The target is the bacterial antitoxin HicB: MKSSAKLNLTAVYEPAPEGGFTCAFEEFPEVFSEGETVEEAEANLLDALRLVLDYHRDEARKRKPAPGSVRHRIELAPA

The starting antibody Fv, numbered sequentially along its heavy (H:) and light (L:) chains, is: VH: QVQLVQSGAEVKKPGASVKVSCKASGYTYRNYKIHWVRQAPGQGLEWMGYIKLYTGRTKYHQNFKDRVTMTRDTSISTAYMELSRLRSDDTAVYYCARNDPILMKKLIIHYWGQGTTVTVSS VL: DIVMSQSPSSLSASVGDRVTITCKSSQSIYLSLISKNGLAWYQQKPGKSPKLLIYWASNLESGVPDRFSGSGSGTDFTLTISSLQPEDFATYYCQQNYDGYTFGQGTKLEIK

Computed backbone of the complex, before any changes:
Amino acid sequence: MKSSAKLNLTAVYEPAPEGGFTCAFEEFPEVFSEGETVEEAEANLLDALRLVLDYHRDEARKRKPAPGSVRHRIELAPA
Amino acid sequence: QVQLVQSGAEVKKPGASVKVSCKASGYTYRNYKIHWVRQAPGQGLEWMGYIKLYTGRTKYHQNFKDRVTMTRDTSISTAYMELSRLRSDDTAVYYCARNDPILMKKLIIHYWGQGTTVTVSS
Amino acid sequence: DIVMSQSPSSLSASVGDRVTITCKSSQSIYLSLISKNGLAWYQQKPGKSPKLLIYWASNLESGVPDRFSGSGSGTDFTLTISSLQPEDFATYYCQQNYDGYTFGQGTKLEIK
């Protein structure tokens, strides 16, 4: 079974002392990045999200699910 | 795996310049930095600055900004640090180092080159 | 520039001792956006490159023994070794990543 849902995350951008911006998702702050402009920081933040999700997916695949578990792939799209 | 391999030892006279190279391998991320850190004999670690390998943007510590130039060649994944107008107190081991590209450690210097000894003597 | 001051500069101790090293920053290094203190601890043995021990003030790096711990926030930070081992005799550095990447002057830990 395949389903799709839209997800909203809020990115916050702060001027960094060294110049440019530090950024994170306020709902999910373990995903953070930086960039010279807001546009660059956002691109880097989205790449960081992909890497975090890939990491967690790989770690989850190492665990044995409980008997009778059901796995569904849910596709999420930006709002 | 991340590796940083530096150029070999240098012996220089006062007033000369030295250029140390650092070849980085492993994961490439648009915003990663190559740092340069030196250590004089019996002394502590001294951060000199960084270059963002992909963009070429630099940040230098105030103590070095008049004499250091950091550059890179993205085609061979190599960063360079050039220190000019050398003095005897520039004798040190010069390290390159890289931020960790992974997850919760992205701003953390984790990977270090082997060091390059630069000796400045008359 | 953010100045990082370590104390003590050197320390003599015996195997099995509890050791505490402090690091103070000239200003807060708390990154409010991500709720992390921009502070790392490194170990360096003679002739070797520094080795990361602790990041974000209190997170233990993979493969580092759990006798190492970090604490503190804002401007005041501590590295603790709960029971000193022979391989722990080294120089220890704190390092901030809030504005630039400056190091403390180091603490040399020697065998008594």

Every structure and every change in binding here is a prediction, not a measurement.

The first mutant is H:Asn31His, in CDR-H1. The starting design cannot be placed reliably on HicB, so the asparagine's contacts are unknown. How would this swap change the interaction?

Result: It likely wouldn't change predicted binding. The pose is still uncertain, and the starting design remains the baseline, the best so far and the parent of the next mutant.

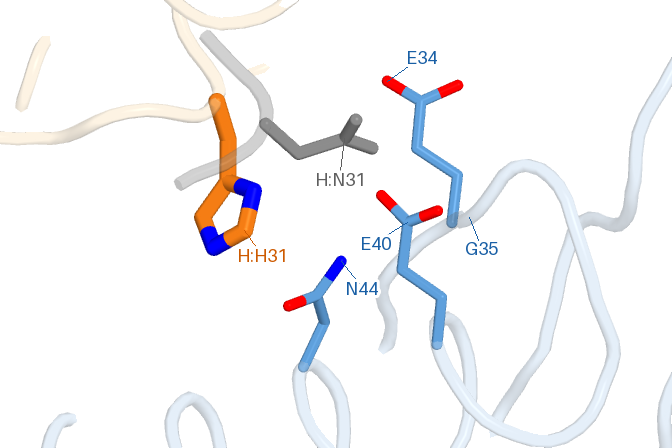
H:Asn31His with the old side chain in gray, the new one in orange, and target Glu34, Gly35, Glu40 and Asn44 in blue. Throughout, dashed lines are the polar contacts of just the one model drawn; some don't hold up in repeat predictions, and the text doesn't count them.

H:Leu107Asn replaces a greasy CDR-H3 side chain, its partners also unknown, with a polar amide. Is binding diminished in this mutant?

Result: No, it is predicted to be about the same. No dependable pose emerges, and the leucine stays.

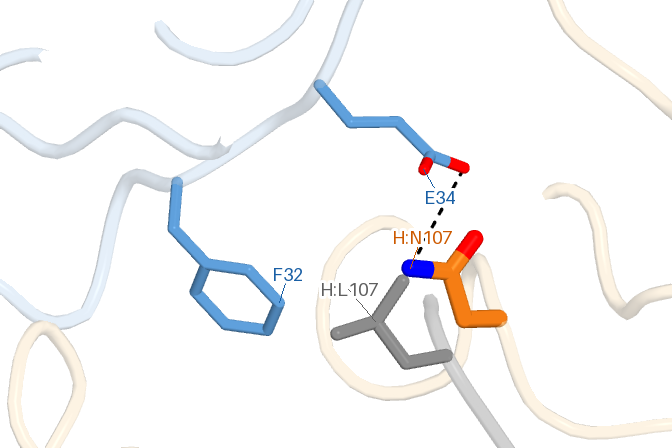
H:Leu107Asn with target Phe32 and Glu34.

H:Tyr27Asp trades an aromatic ring in CDR-H1 for a short acid, again with no known contacts to go on. Is this mutant predicted to bind more strongly?

Result: No, it appears comparable. Its placement is too uncertain to interpret, and the baseline stands.

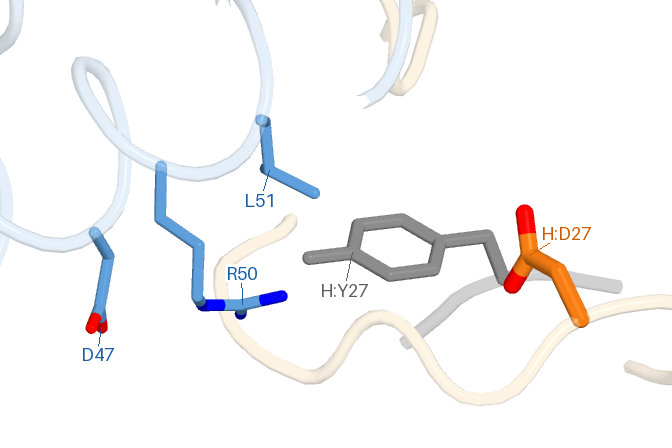
H:Tyr27Asp with target Asp47, Arg50 and Leu51.

H:Leu107Phe keeps this CDR-H3 position hydrophobic but makes it larger and flatter. How would the swap change the interaction?

Result: It is predicted to strengthen it, and this mutant becomes the baseline. There is now a credible pose, with the ring against Thr22, Phe32 and Glu34 on the target's strands. A broad ring may cover that surface better than leucine or asparagine, helping a poorly anchored binder settle.

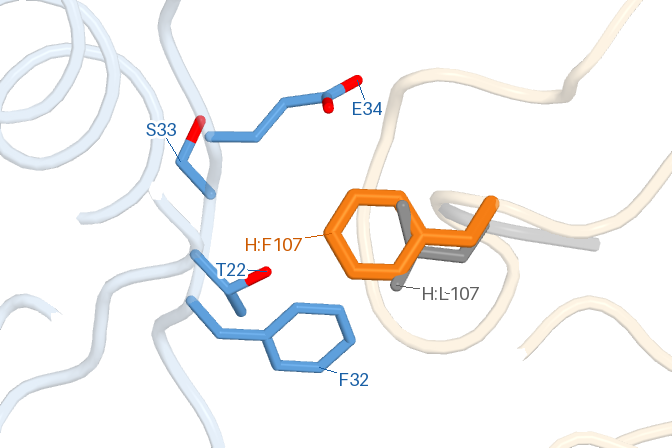
H:Leu107Phe with target Thr22, Phe32, Ser33 and Glu34.

H:Asn99Asp + H:Asp100Gly + H:Lys106Gly changes three CDR-H3 residues. The first two have no consistent target contact, while the lysine lies against target Phe32 and Ser33 and hydrogen-bonds to the serine. Is binding diminished?

Result: Yes, predicted binding is diminished, and the swaps are dropped. The pose becomes uncertain again. Losing the lysine's contacts could be responsible, as could two glycines loosening the loop, but the effects cannot be separated.

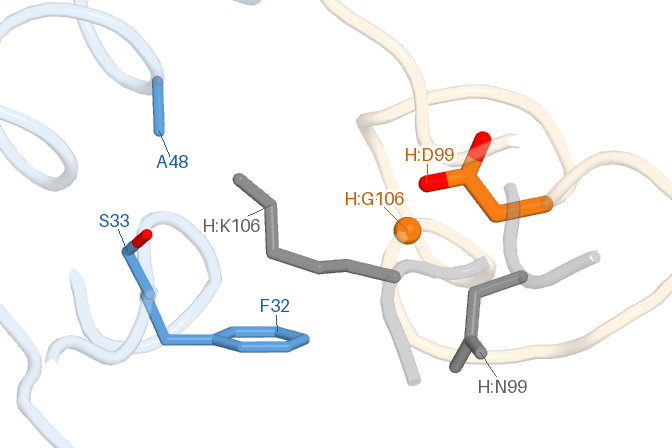
H:Lys106Gly and H:Asn99Asp with target Phe32, Ser33 and Ala48.

H:Ile102Leu moves the branch point of a CDR-H3 side chain that has no regular partner on the target. Is this mutant predicted to bind more strongly?

Result: No, it appears comparable, so the isoleucine stays. The leucine just grazes target Tyr55, and H:Lys106 slips off target Phe32. Such similar side chains probably serve about equally here.

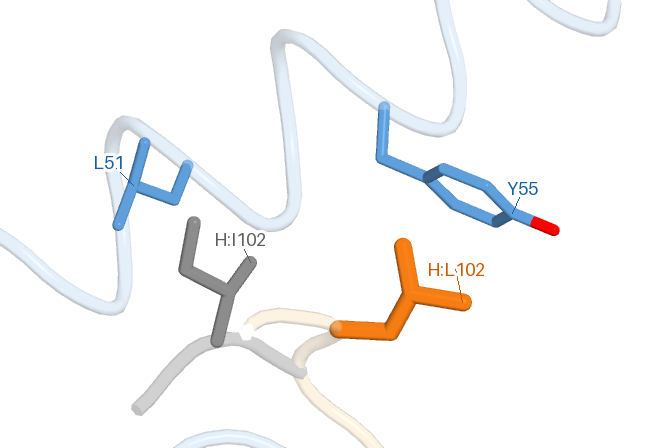
H:Ile102Leu with target Leu51 and Tyr55.

L:Ile34Asp puts an acid in CDR-L1, where the isoleucine rests against target Phe32. How would this change the interaction?

Result: It is predicted to weaken it, and the baseline is kept. The binder no longer has a well-defined placement. Aspartate is costly to strip of water and is probably a poor partner for a nonpolar ring.

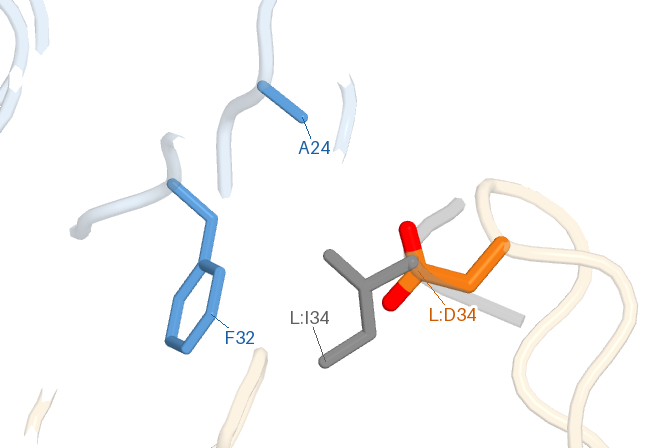
L:Ile34Asp with target Ala24 and Phe32.

H:Lys106Glu reverses the charge of the CDR-H3 residue that touches target Phe32 and hydrogen-bonds to Ser33. Is binding diminished in this mutant?

Result: No, predicted binding is greatly enhanced, making this the new baseline. Glutamate keeps the lysine's contacts. Over on the target's helix, H:Tyr29 now meets Asp47 and Ala48, and H:Arg30 meets Ala43, although H:Arg57 loses a salt bridge to target Glu36.

The local contacts don't explain the gain, and neither does simple charge matching on so acidic a surface. Perhaps the shorter side chain lets CDR-H1 sit more snugly.

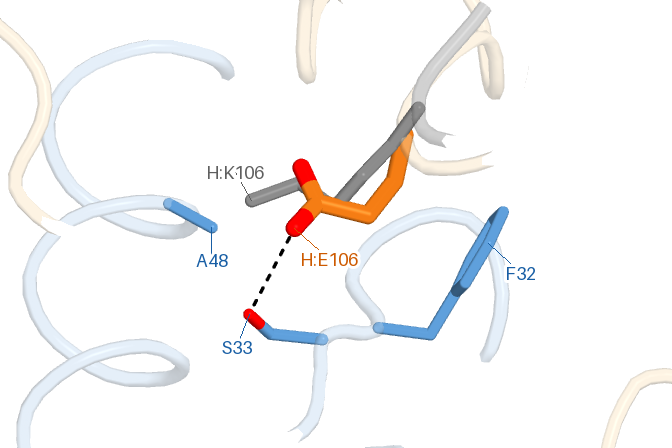
H:Lys106Glu with target Phe32, Ser33 and Ala48.

H:Phe107Leu restores the original leucine, removing a ring that now spans target Thr22, Phe32, Ser33 and Glu34. Is this mutant predicted to bind more strongly?

Result: No, it appears comparable, and phenylalanine is retained. Leucine reaches only Phe32. H:Asn31 gains a hydrogen bond to the backbone of target Glu34, while H:Glu106 comes close to that residue's like charge. The ring seems to matter less once H:Glu106 is present.

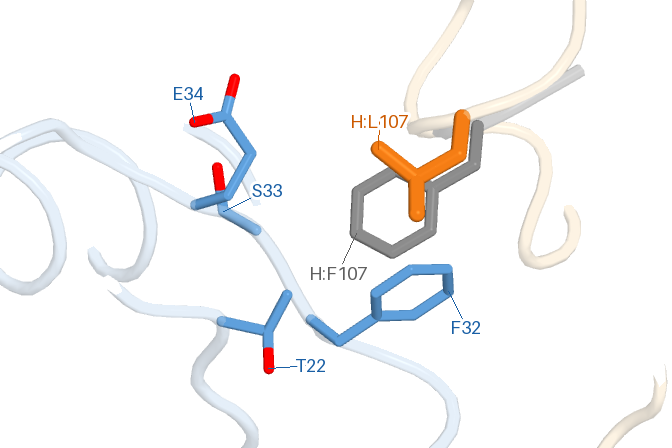
H:Phe107Leu with target Thr22, Phe32, Ser33 and Glu34.

H:Glu106Tyr puts a bulky aromatic where glutamate lies along target Phe32 and Ser33, hydrogen-bonding to the latter. How would this change the interaction?

Result: It is predicted to weaken it sharply, so glutamate stays. Tyrosine still touches Phe32, but its hydrogen bond goes to target Glu34. H:Leu103 picks up target Glu30, while H:Tyr29 loses its hold on Ser33 and Ala48, and H:Arg30 leaves Ala43. The ring may be too large for the arrangement that suits CDR-H1.

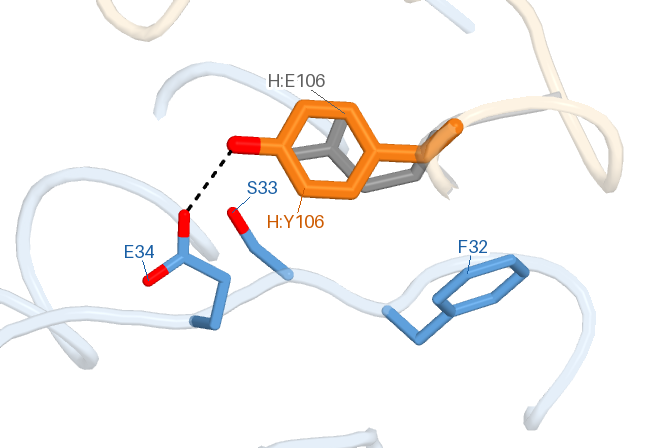
H:Glu106Tyr with target Phe32, Ser33 and Glu34.

L:Leu33Glu adds a charge to CDR-L1, where leucine nestles among target Val12, Glu14, Thr22, Cys23 and Ala24. Is binding diminished?

Result: Yes, predicted binding falls steeply, and the swap is discarded. Glutamate touches only Glu14 and Thr22, placing its negative charge beside that of Glu14. Lost hydrophobic packing and charge repulsion probably both contribute.

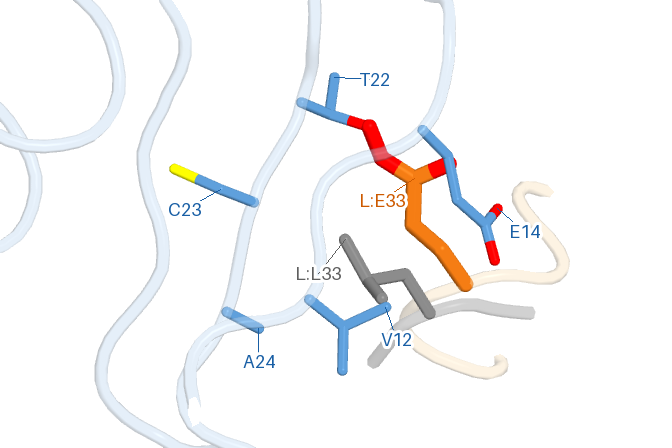
L:Leu33Glu with target Val12, Glu14, Thr22, Cys23 and Ala24.

H:Arg30Gln shortens and neutralizes a CDR-H1 residue on the target's helix. The arginine leans on Ala43 and Asp47 and hydrogen-bonds to Asn44, with a backbone hydrogen bond to Asp47 as well. Is this mutant predicted to bind more strongly?

Result: No, it appears to bind more weakly, and the baseline holds. The modelled pose shifts, leaving glutamine only brushing target Leu51. H:Tyr29 gives up target Ser33, Asp47 and Ala48 for a hydrogen bond to Asp58, and H:Tyr50 engages Glu34. Arginine likely helps keep the loop aligned on the acidic helix.

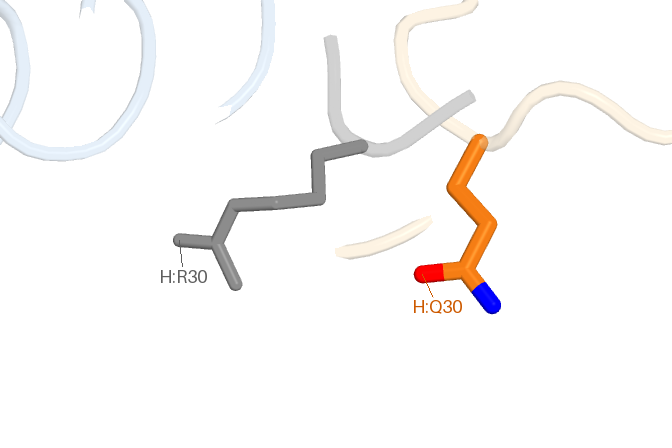
H:Arg30Gln, with the previous binder overlaid on the mutant's pose and no target residue near enough to draw.

H:Met104Phe + H:Phe107Leu + L:Asn97Arg alters both CDR3 loops. The methionine touches target Glu30 and Phe32, the phenylalanine covers Thr22 and Phe32 through Glu34, and the asparagine has no lasting contact. How would these swaps change the interaction?

Result: They are predicted to weaken it, and none is kept. H:Phe104 touches target Glu30 and Val52, and H:Leu107 only Glu34. Target Glu18 gains a salt bridge from L:Arg97 and a hydrogen bond to its backbone from H:Lys59, but H:Tyr29 loses Ser33, Asp47 and Ala48. Reduced packing on Phe32 and the helix may outweigh the new polar bonds, though no single swap can be blamed.

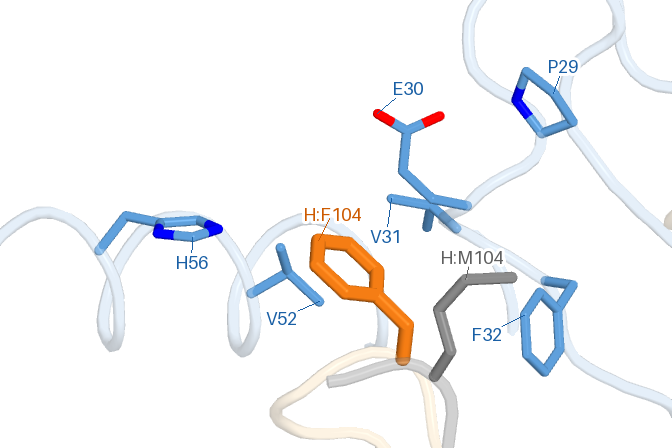
H:Met104Phe with target residues including Glu30, Phe32 and Val52.

H:Arg57Leu + L:Leu31Tyr + L:Gly100Leu spans CDR-H2, CDR-L1 and CDR-L3. The arginine touches target Glu36 and forms a salt bridge with Glu40, the leucine has no consistent partner, and the glycine makes a backbone hydrogen bond to Glu18. Is binding diminished?

Result: No, it is predicted to be enhanced, and all three swaps join the baseline. H:Leu57 rests on target Glu36, L:Tyr31 reaches Thr22, and L:Leu100 lies against Glu18. H:Lys59 trades its packing against Glu18 for a salt bridge with Glu36. The larger light-chain side chains may add useful coverage, but the credit belongs to the set.

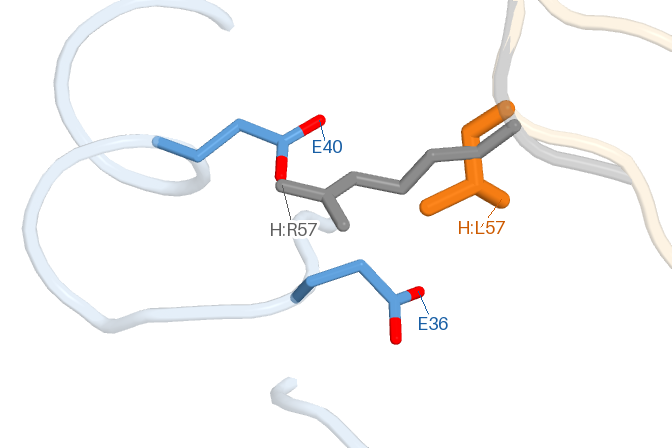
H:Arg57Leu with target Glu36 and Glu40.

H:Leu57Gly + H:Glu106Lys + H:Phe107Leu removes the side chain touching target Glu36 and reverts two CDR-H3 residues that together cover Thr22 and Phe32 through Glu34. Is this mutant predicted to bind more strongly?

Result: No, it is expected to bind far more weakly, and the baseline stays. Glycine makes no stable contact, lysine touches Phe32 and Ser33 without the hydrogen bond, and leucine keeps only Phe32. H:Lys52 gains a salt bridge to target Glu36, but CDR-H1 loses contacts with Ser33, Arg50 and Leu51. The earlier single swaps make losing H:Glu106 a likely contributor, though this mutant doesn't isolate it.

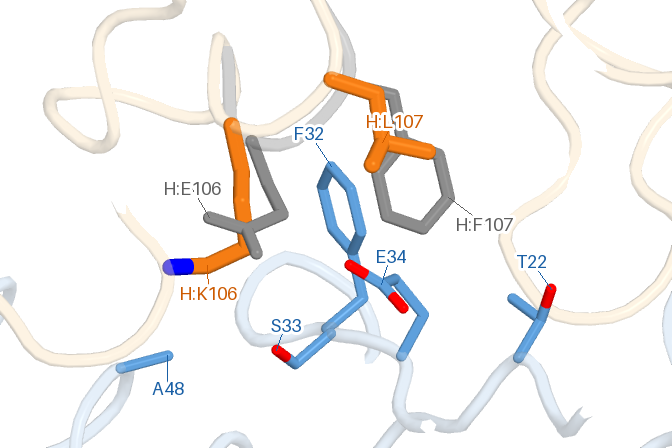
H:Phe107Leu and H:Glu106Lys with target Thr22, Phe32, Ser33, Glu34 and Ala48.

The best design overall carries H:Arg57Leu + H:Lys106Glu + H:Leu107Phe + L:Leu31Tyr + L:Gly100Leu. It is predicted to bind far better than the start, with moderate confidence in the modelled interface.

Its sequence is: VH: QVQLVQSGAEVKKPGASVKVSCKASGYTYRNYKIHWVRQAPGQGLEWMGYIKLYTGLTKYHQNFKDRVTMTRDTSISTAYMELSRLRSDDTAVYYCARNDPILMKEFIIHYWGQGTTVTVSS VL: DIVMSQSPSSLSASVGDRVTITCKSSQSIYYSLISKNGLAWYQQKPGKSPKLLIYWASNLESGVPDRFSGSGSGTDFTLTISSLQPEDFATYYCQQNYDLYTFGQGTKLEIK

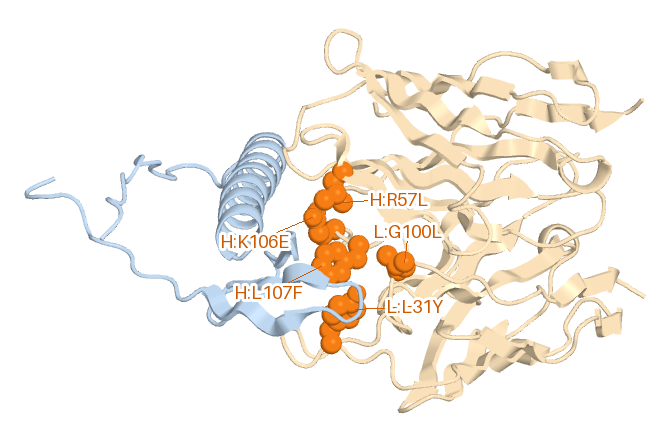
The whole final complex, with HicB in pale blue, the binder in pale orange and side chains that differ from the start as orange spheres.

So what does HicB want from a binder? On its strands, the predictions favor hydrophobic cover: L:Leu33 in the patch around target Val12 and Ala24, and L:Ile34, H:Met104 and H:Phe107 around target Phe32. At H:106 they prefer glutamate, hydrogen-bonded to target Ser33, over lysine or tyrosine. With that glutamate present, leucine does about as well as phenylalanine at H:107.

On the target's helix, the predictions favor a long, positive, hydrogen-bonding arginine at H:30, beside the aromatic H:Tyr29. In the final model, H:Lys33, H:Lys52 and H:Lys59 pair with the acidic cluster of target Glu34, Glu36 and Glu40, although these lysines were never varied. H:Leu57, L:Tyr31 and L:Leu100 are favored as a group.

The predictions argue against acids at L:33 or L:34, a bulky ring at H:106, and swaps that disturb CDR-H1's grip on the helix, even when a new salt bridge forms elsewhere.